User: How does a small helical protein grip a site made mostly of nonpolar side chains and exposed backbone, with little charge to steer it? The target is CLUMA_CG017681, isoform A, from Clunio marinus.

Target sequence: MMKLIVALTLLLAVTNVSGNFWRDCGDGTPAPNWVTSPFCDAVRCTVTRGGTLLGQAQHTSPRSYSQLIIRFTAFVLGIPVVIPNTPGNENACTQLADGVTCPTPANTPIVWNINLPIPTTVPALNNAPVRIELSEGGTSVVCAMVTAIIL

Starting minibinder, 84 residues: DIYKYPERELLKAIATANPDDAEYLRFVLQFVENFMKHDKRSEEEAKHAEDPEKAQREIEEMQRLFMETFEEAVEEFERRKAAQ

Predicted structure:
């Protein structure tokens, strides 16, 4: 009995340690090379409504982008719901590091300086998957899925 | 009654709401509309399921979870309005 309980506990601990707060979107859209944020631990990101998510992500694309629009989709009971953009901060072309602008250079690592105000006009979300994507002309060109708590 | 006719009552409430309240209610309306599509698809798929009784139980559980989630969102909205 005691050996079985210890073995089960160790299995749960191992699976928890190997998690990451972000992953690719699973639909063939390219993921970032890496993502960092002080609001995220190894499992999830925690933010408050009316606050700001800060972080960085890097992406390398085989082509230039003339437009990069940020979109967020939450999955509530597996049901997609688009989270409204905060006005004035949906244009990722103005958030690129090192003076990079659109059109972006091809085949070059580009860092996005994430500074995303969290809308006050949505319900709280408890441990929900959130699809974060950059799009050009309505087509997703970079996508990450994060696990989020929005307070 | 918003709990009996969610889509209709949300549309009526949005029509007279201030911009922030309307944005909140539009988020809830998206959830309702997308759930209705999901539920209709599930009901159609259940007609051809290998185990129709299990499929029906899963549909009913999802409907219950939806109503609980919807009620929580409406209660939060009412709390925000009361604080205005």
């Amino acid at each position: 009995m005691m050996k079985l309980i210890v073995a089960l506990t160790l299995l749960l601990a191992v699976t928890n340690v190997s998690g990451n707060f972000w992953r690719d979107c699973g639909d063939g859209t390219p993921a970032p090379n890496w993502v960092t944020s002080p609001f995220c631990d190894a499992v999830r990101c925690t933010v408050t409504r009316g606050g700001t998510l800060l972080g960085q992500a890097q992406h390398t694309s085989p082509r230039s982008y003339s437009q990069l629009i940020i979109r967020f989709t939450a999955f509530v009971l597996g049901i997609p719901v688009v989270i409204p953009n905060t006005p004035g901060n949906e244009n990722a072309c103005t958030q690129l590091a090192d003076g990079v602008t659109c059109p972006t250079p091809a085949n070059t690592p580009i860092v996005w300086n994430i500074n995303l105000p969290i809308p006050t006009t949505v319900p709280a979300l408890n441990n929900a998957p959130v699809r974060i994507e950059l799009s050009e002309g309505g087509t997703s060109v970079v996508c990450a899925m994060v696990t989020a708590i929005i307070l | 009654d918003i709990y009996k006719y969610p889509e209709r009552e949300l549309l009526k409430a949005i029509a007279t709401a201030n911009p922030d309240d309307a944005e909140y209610l539009r988020f809830v309306l998206q959830f309702v509309e997308n759930f209705m599509k999901h539920d209709k698809r599930s009901e159609e798929e259940a007609k051809h399921a290998e185990d129709p009784e299990k499929a029906q139980r899963e549909i009913e559980e999802m409907q219950r979870l939806f109503m609980e989630t919807f009620e929580e969102a409406v209660e939060e909205f009412e709390r925000r309005k009361a604080a205005q």

Reply: It has to match shapes while satisfying the polar groups it covers. The target offers strand residues Val76, Ile79, Pro80, Val81, Val82 and Leu125, and loop residues Arg49, Leu77, Ile83, Pro84 and Thr120 through Ala124. The binder faces them with its second and third helices. All structures and binding effects here are computed predictions, not measurements. Each trial is compared with the template, the best design so far.

User: Rate E23Q+R80E. The binder's Glu23, in helix 2, touches target Pro84 and hydrogen-bonds to Thr121. Its Arg80, in helix 3, bonds to the Thr120 backbone.

Reply: Neutral, most likely, so the template stays. Gln23 keeps the same contacts, Glu80 finds no steady partner, and binder Glu76 loses its bond to target Ala124. Those backbone bonds may be worth little, or the substitutions may offset each other.

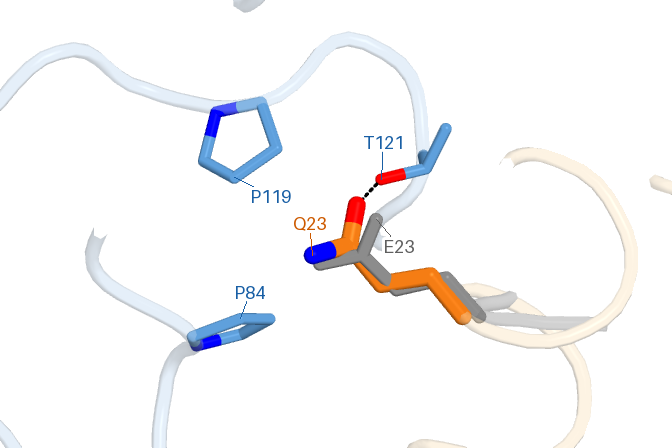
E23Q beside Pro84, Pro119 and Thr121, with the old side chain gray, the new one orange and target residues blue. These views use one predicted model apiece and draw its polar contacts as dashes; the description keeps to bonds found in a majority of the models.

User: In which direction does R80F alone push binding, replacing that same arginine?

Reply: Upward, by prediction, and R80F enters the template. Phe80 gives up the Thr120 bond and rests on target Thr121. A ring covering the loop probably earns more than a flexible side chain's hydrogen bond, which competes with water.

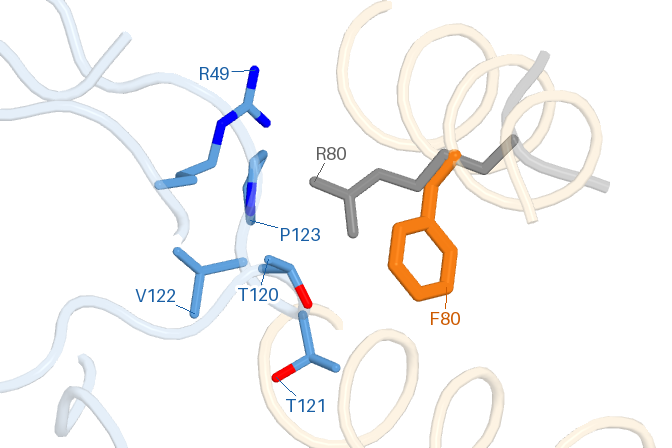
R80F with target Arg49 and Thr120 through Pro123.

User: Binder Phe27, in helix 2, sits against target Val81, Ile83, Val122 and Pro123. With F27V, should we expect improvement?

Reply: No, expect a steep decline. No reliable bound arrangement emerges. The ring bridges strand and loop, and valine is probably too short to span them.

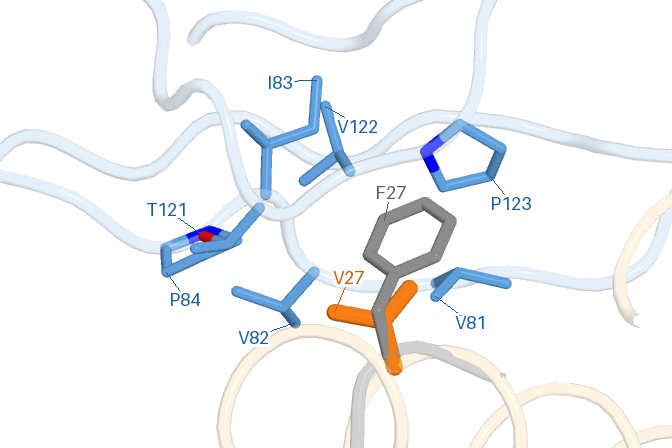
F27V on the template's pose, among target Val81, Ile83, Val122 and Pro123.

User: Does E23R+L65T reduce affinity? Glu23 bonds to target Thr121, and the binder's Leu65, in helix 3, touches Leu77.

Reply: Yes, predicted affinity falls sharply, and the binder's placement becomes uncertain. Arginine may fit the loop poorly, or threonine may cover Leu77 less well; the pair cannot tell us which.

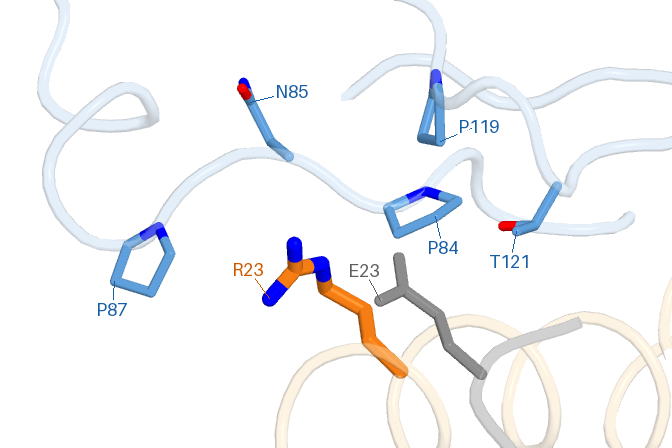
E23R near target Pro84, Pro119 and Thr121.

User: Say what E23Q+E76Q does to the interaction. Glu23 still bonds to Thr121, while binder Glu76, in helix 3, touches target Pro123 and forms a salt bridge with Arg49.

Reply: It tightens the modelled interaction, and both substitutions join the template. Gln23 keeps its bond and also touches Pro84. Gln76 loses the salt bridge, stays on Pro123 and bonds to the Ala124 backbone. Neutral amides may be easier to bury here than carboxylates, though neither earns the credit alone.

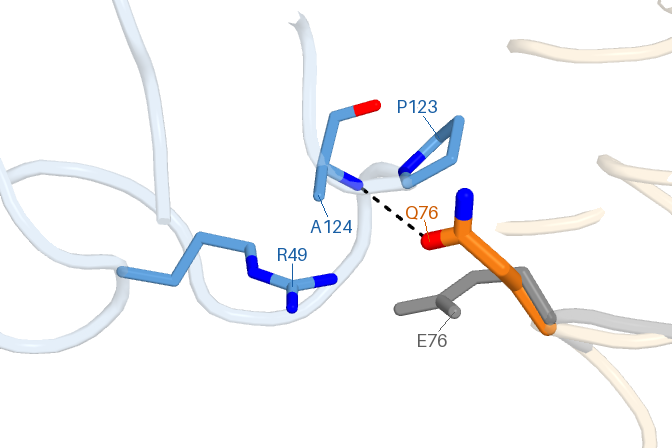
E76Q with target Arg49, Pro123 and Ala124.

User: What affinity change is expected for F31Y+H38W? In binder helix 2, Phe31 contacts target Val76, Ile79 and Val81, and His38 contacts Ile79.

Reply: A large predicted decrease, with no trustworthy docking. Tyrosine may push a hydroxyl into a nonpolar patch, and tryptophan may crowd Ile79.

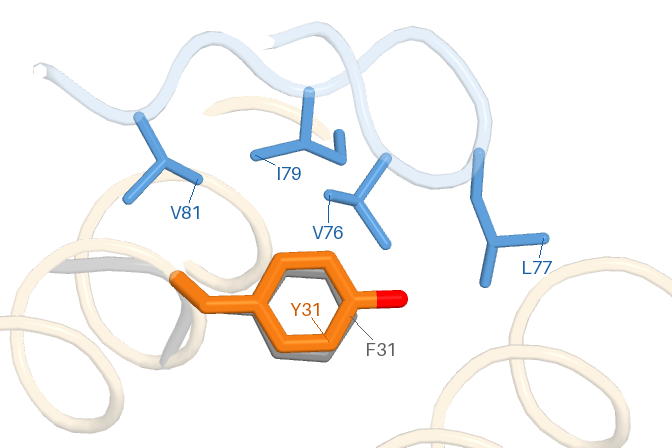
F31Y on the template's pose, near target Val76, Ile79 and Val81.

User: Rate F27A+N34E. Phe27 bridges strand and loop, and Asn34, further along helix 2, bonds to the backbone of target Pro80.

Reply: Very harmful, most likely; the binder has no convincing position. Alanine removes the ring, as valine did, which may be enough. Glutamate also cannot normally donate a hydrogen bond to a backbone carbonyl.

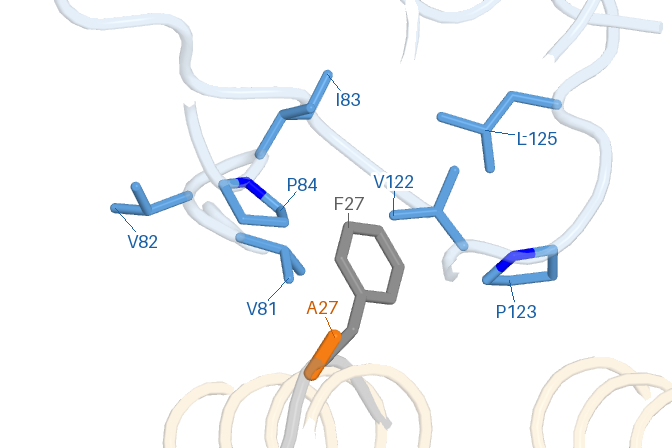
F27A on the template's pose, facing target Val81, Ile83, Val122 and Pro123.

User: Which way does M62L+F80I push binding? Binder Met62, in helix 3, touches target Leu77 and Ile79, and Phe80 lies on Thr121.

Reply: Downward, in the prediction. Leu62 keeps only Leu77, and Ile80 merely grazes Arg49. Binder Phe35 now packs against Ile79 and Gln76 bonds to Arg49, without making up the loss. Both branched replacements seem to lack the original reach.

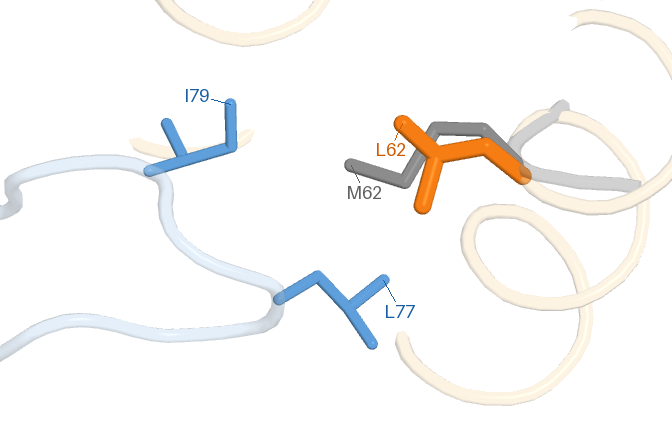
M62L beside target Leu77 and Ile79.

User: Should Y24M+F27V improve the binder? Its Tyr24, in helix 2, lies along target Thr121, Val122 and Pro123, next to the bridging Phe27.

Reply: No, expect a large decline. The binder shifts: Met24 makes a backbone hydrogen bond to Thr121, and Val27 moves to Pro84 and Pro119. Binder Val28 and Thr69 meet the loop, while Asp20 and Gln23 leave Thr121. The rings probably hold the helix in register, though F27V was already very damaging alone.

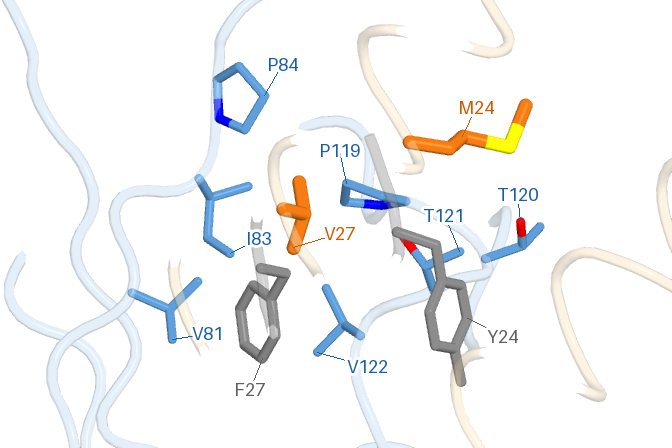
Y24M+F27V with target Val81, Ile83, Pro84, Pro119 and Thr121.

User: Does L65F, at the leucine touching target Leu77, reduce affinity?

Reply: Yes, it greatly reduces predicted affinity. The binder docks differently, with Phe65 against Val76, Val81 and Pro123. The ring may not suit leucine's space, and its new contacts come at the expense of the earlier arrangement.

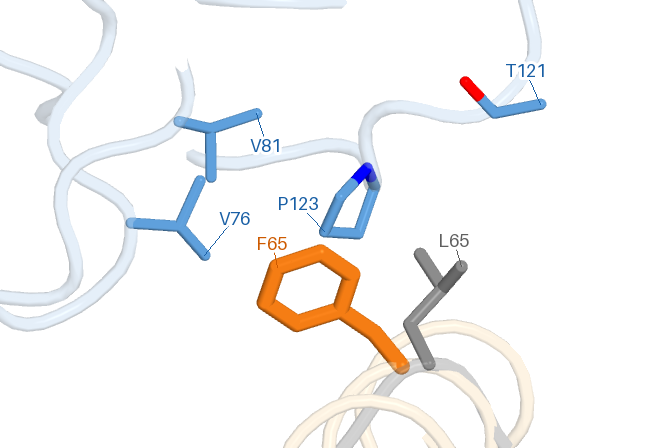
L65F with target Val76, Val81 and Pro123, the template laid onto the variant's pose.

User: What does L65E+F80Y do to the interaction? Leu65 meets target Leu77, and Phe80 meets Thr121.

Reply: It loosens the modelled interaction. Glu65 still touches Leu77, but Tyr80 only brushes Thr120 and Thr121. Binder Phe27 gains Pro84 and Gln76 bonds to Arg49, while Gln23 stops packing against Thr121. Added polarity at either position may weaken the nonpolar fit.

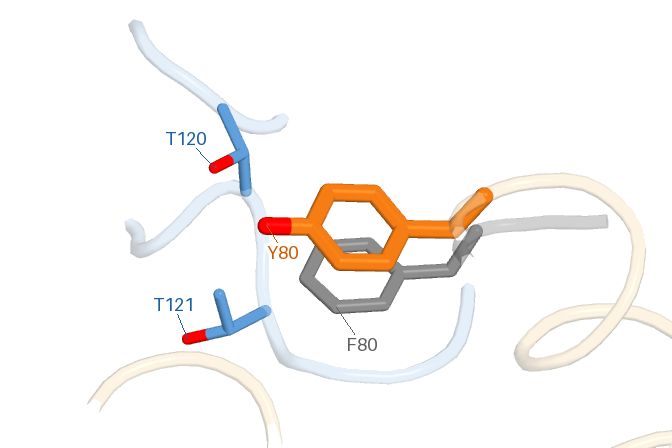
F80Y near target Thr120 and Thr121.

User: What change is expected for F27W+L65Y, at the bridging ring and the Leu77 contact?

Reply: A large drop in predicted affinity, with no dependable complex. Both replacements are bulkier and may overfill their spaces. A ring at 65 was already costly, so tryptophan cannot be judged separately.

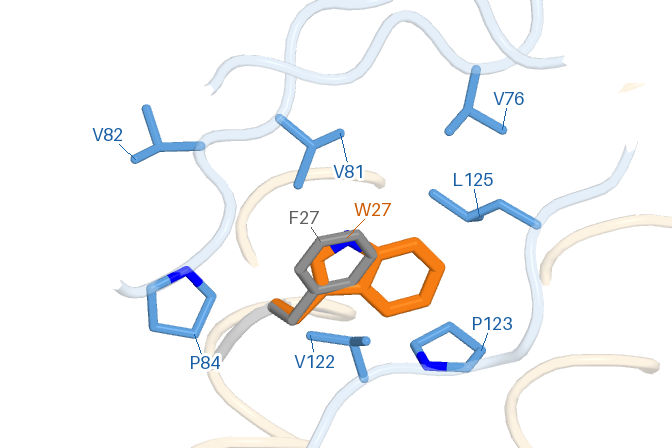
F27W on the template's pose, among target Val81, Val122 and Pro123.

User: Rate Q23Y+F31L. Gln23 touches target Pro84 and bonds to Thr121; Phe31 covers Val76, Ile79 and Val81.

Reply: Strongly harmful, most likely, and the binding geometry is unresolved. Tyrosine may be too large to reproduce the Thr121 bond, while leucine may underfill the strand patch.

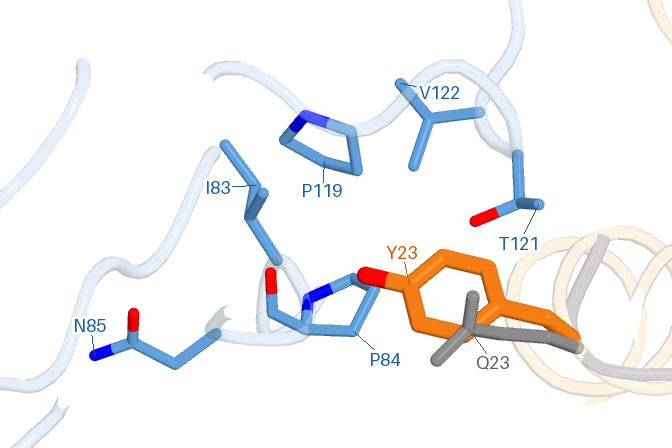
Q23Y on the template's pose, near target Pro84, Pro119 and Thr121.

User: Where does Q23N+F31Y, replacing those same residues, push binding?

Reply: Far downward, by prediction, again without a credible placement. Asparagine's shorter amide may miss Thr121. F31Y has now appeared in two heavy losses, which casts suspicion on its hydroxyl without isolating it.

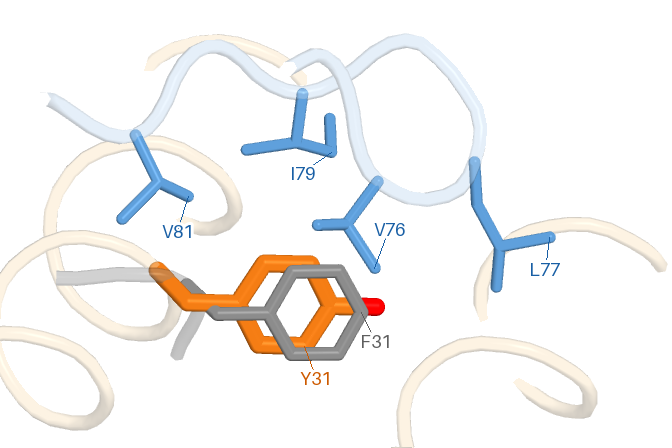
F31Y beside target Val76, Leu77, Ile79 and Val81.

User: Should we expect improvement from M62I+F80Y? Met62 spans target Leu77 and Ile79, and Phe80 covers Thr121.

Reply: No, expect a severe decline. Neither new residue holds a steady contact. Isoleucine probably lacks methionine's reach, although the contacts do not explain why tyrosine sits so differently from phenylalanine.

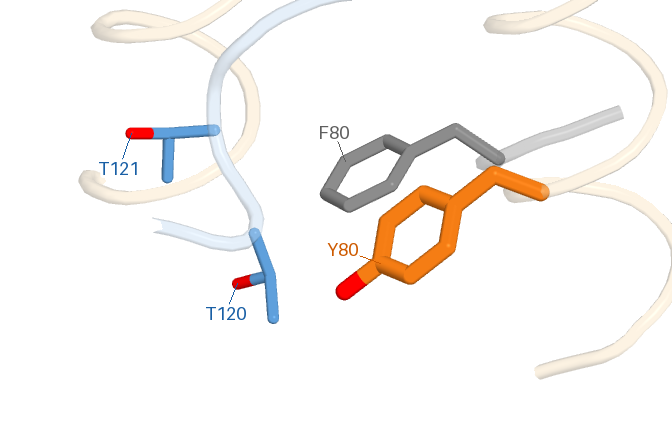
F80Y with target Thr120 and Thr121.

User: Does F35H+L65K reduce affinity? Binder Phe35, in helix 2, just grazes target Ile79, and Leu65 touches Leu77.

Reply: Yes, the predicted reduction is large, and no clear binding mode remains. Lysine brings charge to a nonpolar contact, and histidine might disturb the binder's own packing.

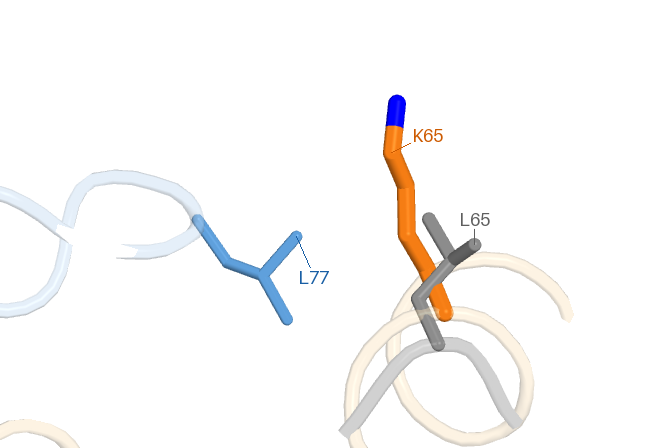
L65K on the template's pose, beside target Leu77.

User: Say what Y24F+A73W does. Tyr24 lies along target Thr121 through Pro123, and binder Ala73, in helix 3, has no steady target contact.

Reply: It tightens the predicted interaction, and both substitutions enter the template. Phe24 keeps tyrosine's contacts, while Trp73 reaches Val76, Pro123 and Leu125. Binder Phe27 also gains Val82, Phe80 gains Thr120, and Gln76 bonds to Arg49. Tryptophan plausibly fills unused nonpolar space, but removing the hydroxyl may contribute too.

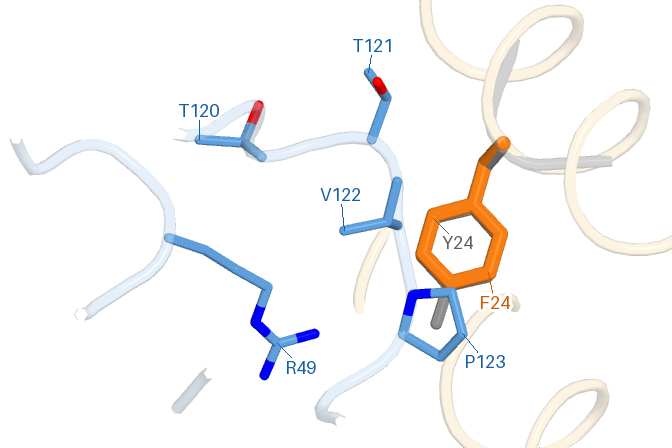
Y24F with target Arg49 and Thr120 through Pro123.

User: What affinity change is expected for F31D+L65M? Phe31 covers target Val76, Ile79 and Val81, and Leu65 meets Leu77.

Reply: A large computed decrease, leaving the binder's position in doubt. Burying a short carboxylate among those side chains is the likelier problem, though methionine is not tested alone.

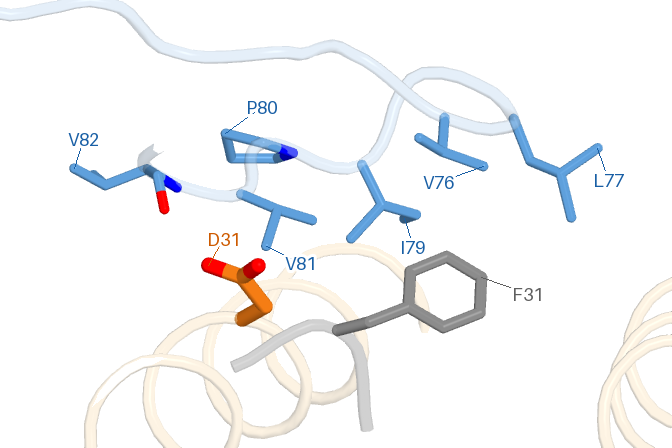
F31D on the template's pose, facing target Val76, Ile79 and Val81.

User: Rate F24Q, at the ring lying along target Thr121 through Pro123.

Reply: Very harmful, most likely. Gln24 keeps only Thr121, and binder Asp20 loses that contact. Phe27 gains Pro84 but leaves Val82 and Ile83. An aromatic face at 24 seems both to cover the loop and to steady its neighbors.

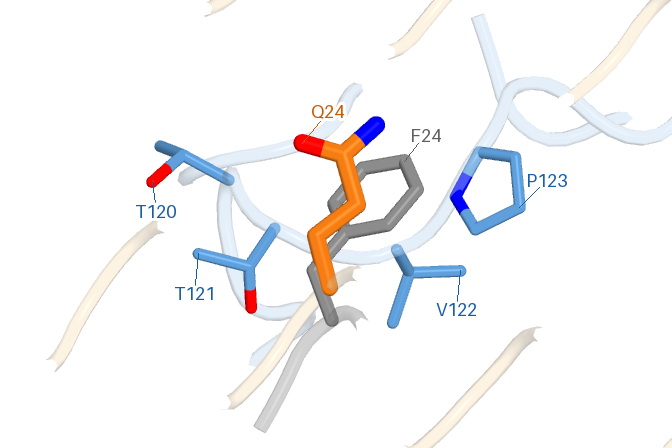
F24Q against target Thr120 through Pro123.

User: Which design comes out best, and what does this target want?

Reply: The best carries E23Q+Y24F+A73W+E76Q+R80F. It is predicted to bind far better than the start, with a confidently modelled interface.

Final sequence: DIYKYPERELLKAIATANPDDAQFLRFVLQFVENFMKHDKRSEEEAKHAEDPEKAQREIEEMQRLFMETFEEWVEQFERFKAAQ

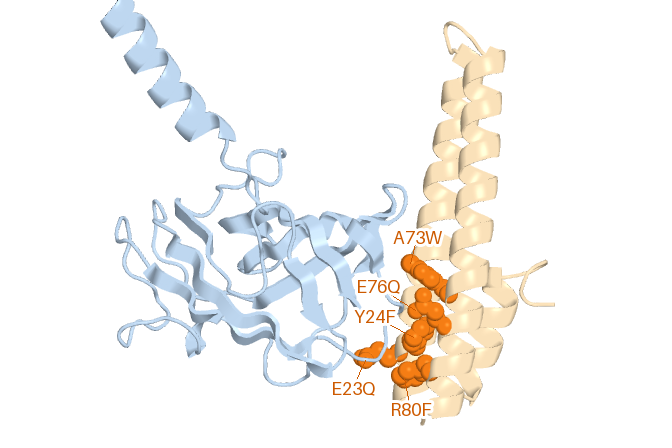
The final complex, target pale blue and binder pale orange, with side chains that differ from the start as orange spheres.

The predictions favor an aromatic center on the binder: Phe24 along the target's Thr121 to Pro123 loop, Phe27 bridging that loop to Val81 and Ile83, and Phe31 over Val76, Ile79 and Val81. From helix 3, they favor Trp73 reaching Pro123 and Leu125, Phe80 on the loop's threonines, and Met62 and Leu65 against Leu77.

Around that center, they favor neutral amides: Gln23 bonding to target Thr121 and Gln76 to Arg49 and Ala124, with Gln30 and Asn34 retained against the Val82 and Pro80 backbone. A salt bridge to Arg49 appears dispensable.

The clearest things to avoid are a small side chain at 27, a polar replacement for the ring at 24, and a ring at 65. Paired substitutions also caution against replacing Phe31, branching at 62, charge at 65, and tyrosine or isoleucine at 80. Added bulk looks most promising where there is unfilled nonpolar space, as at 73.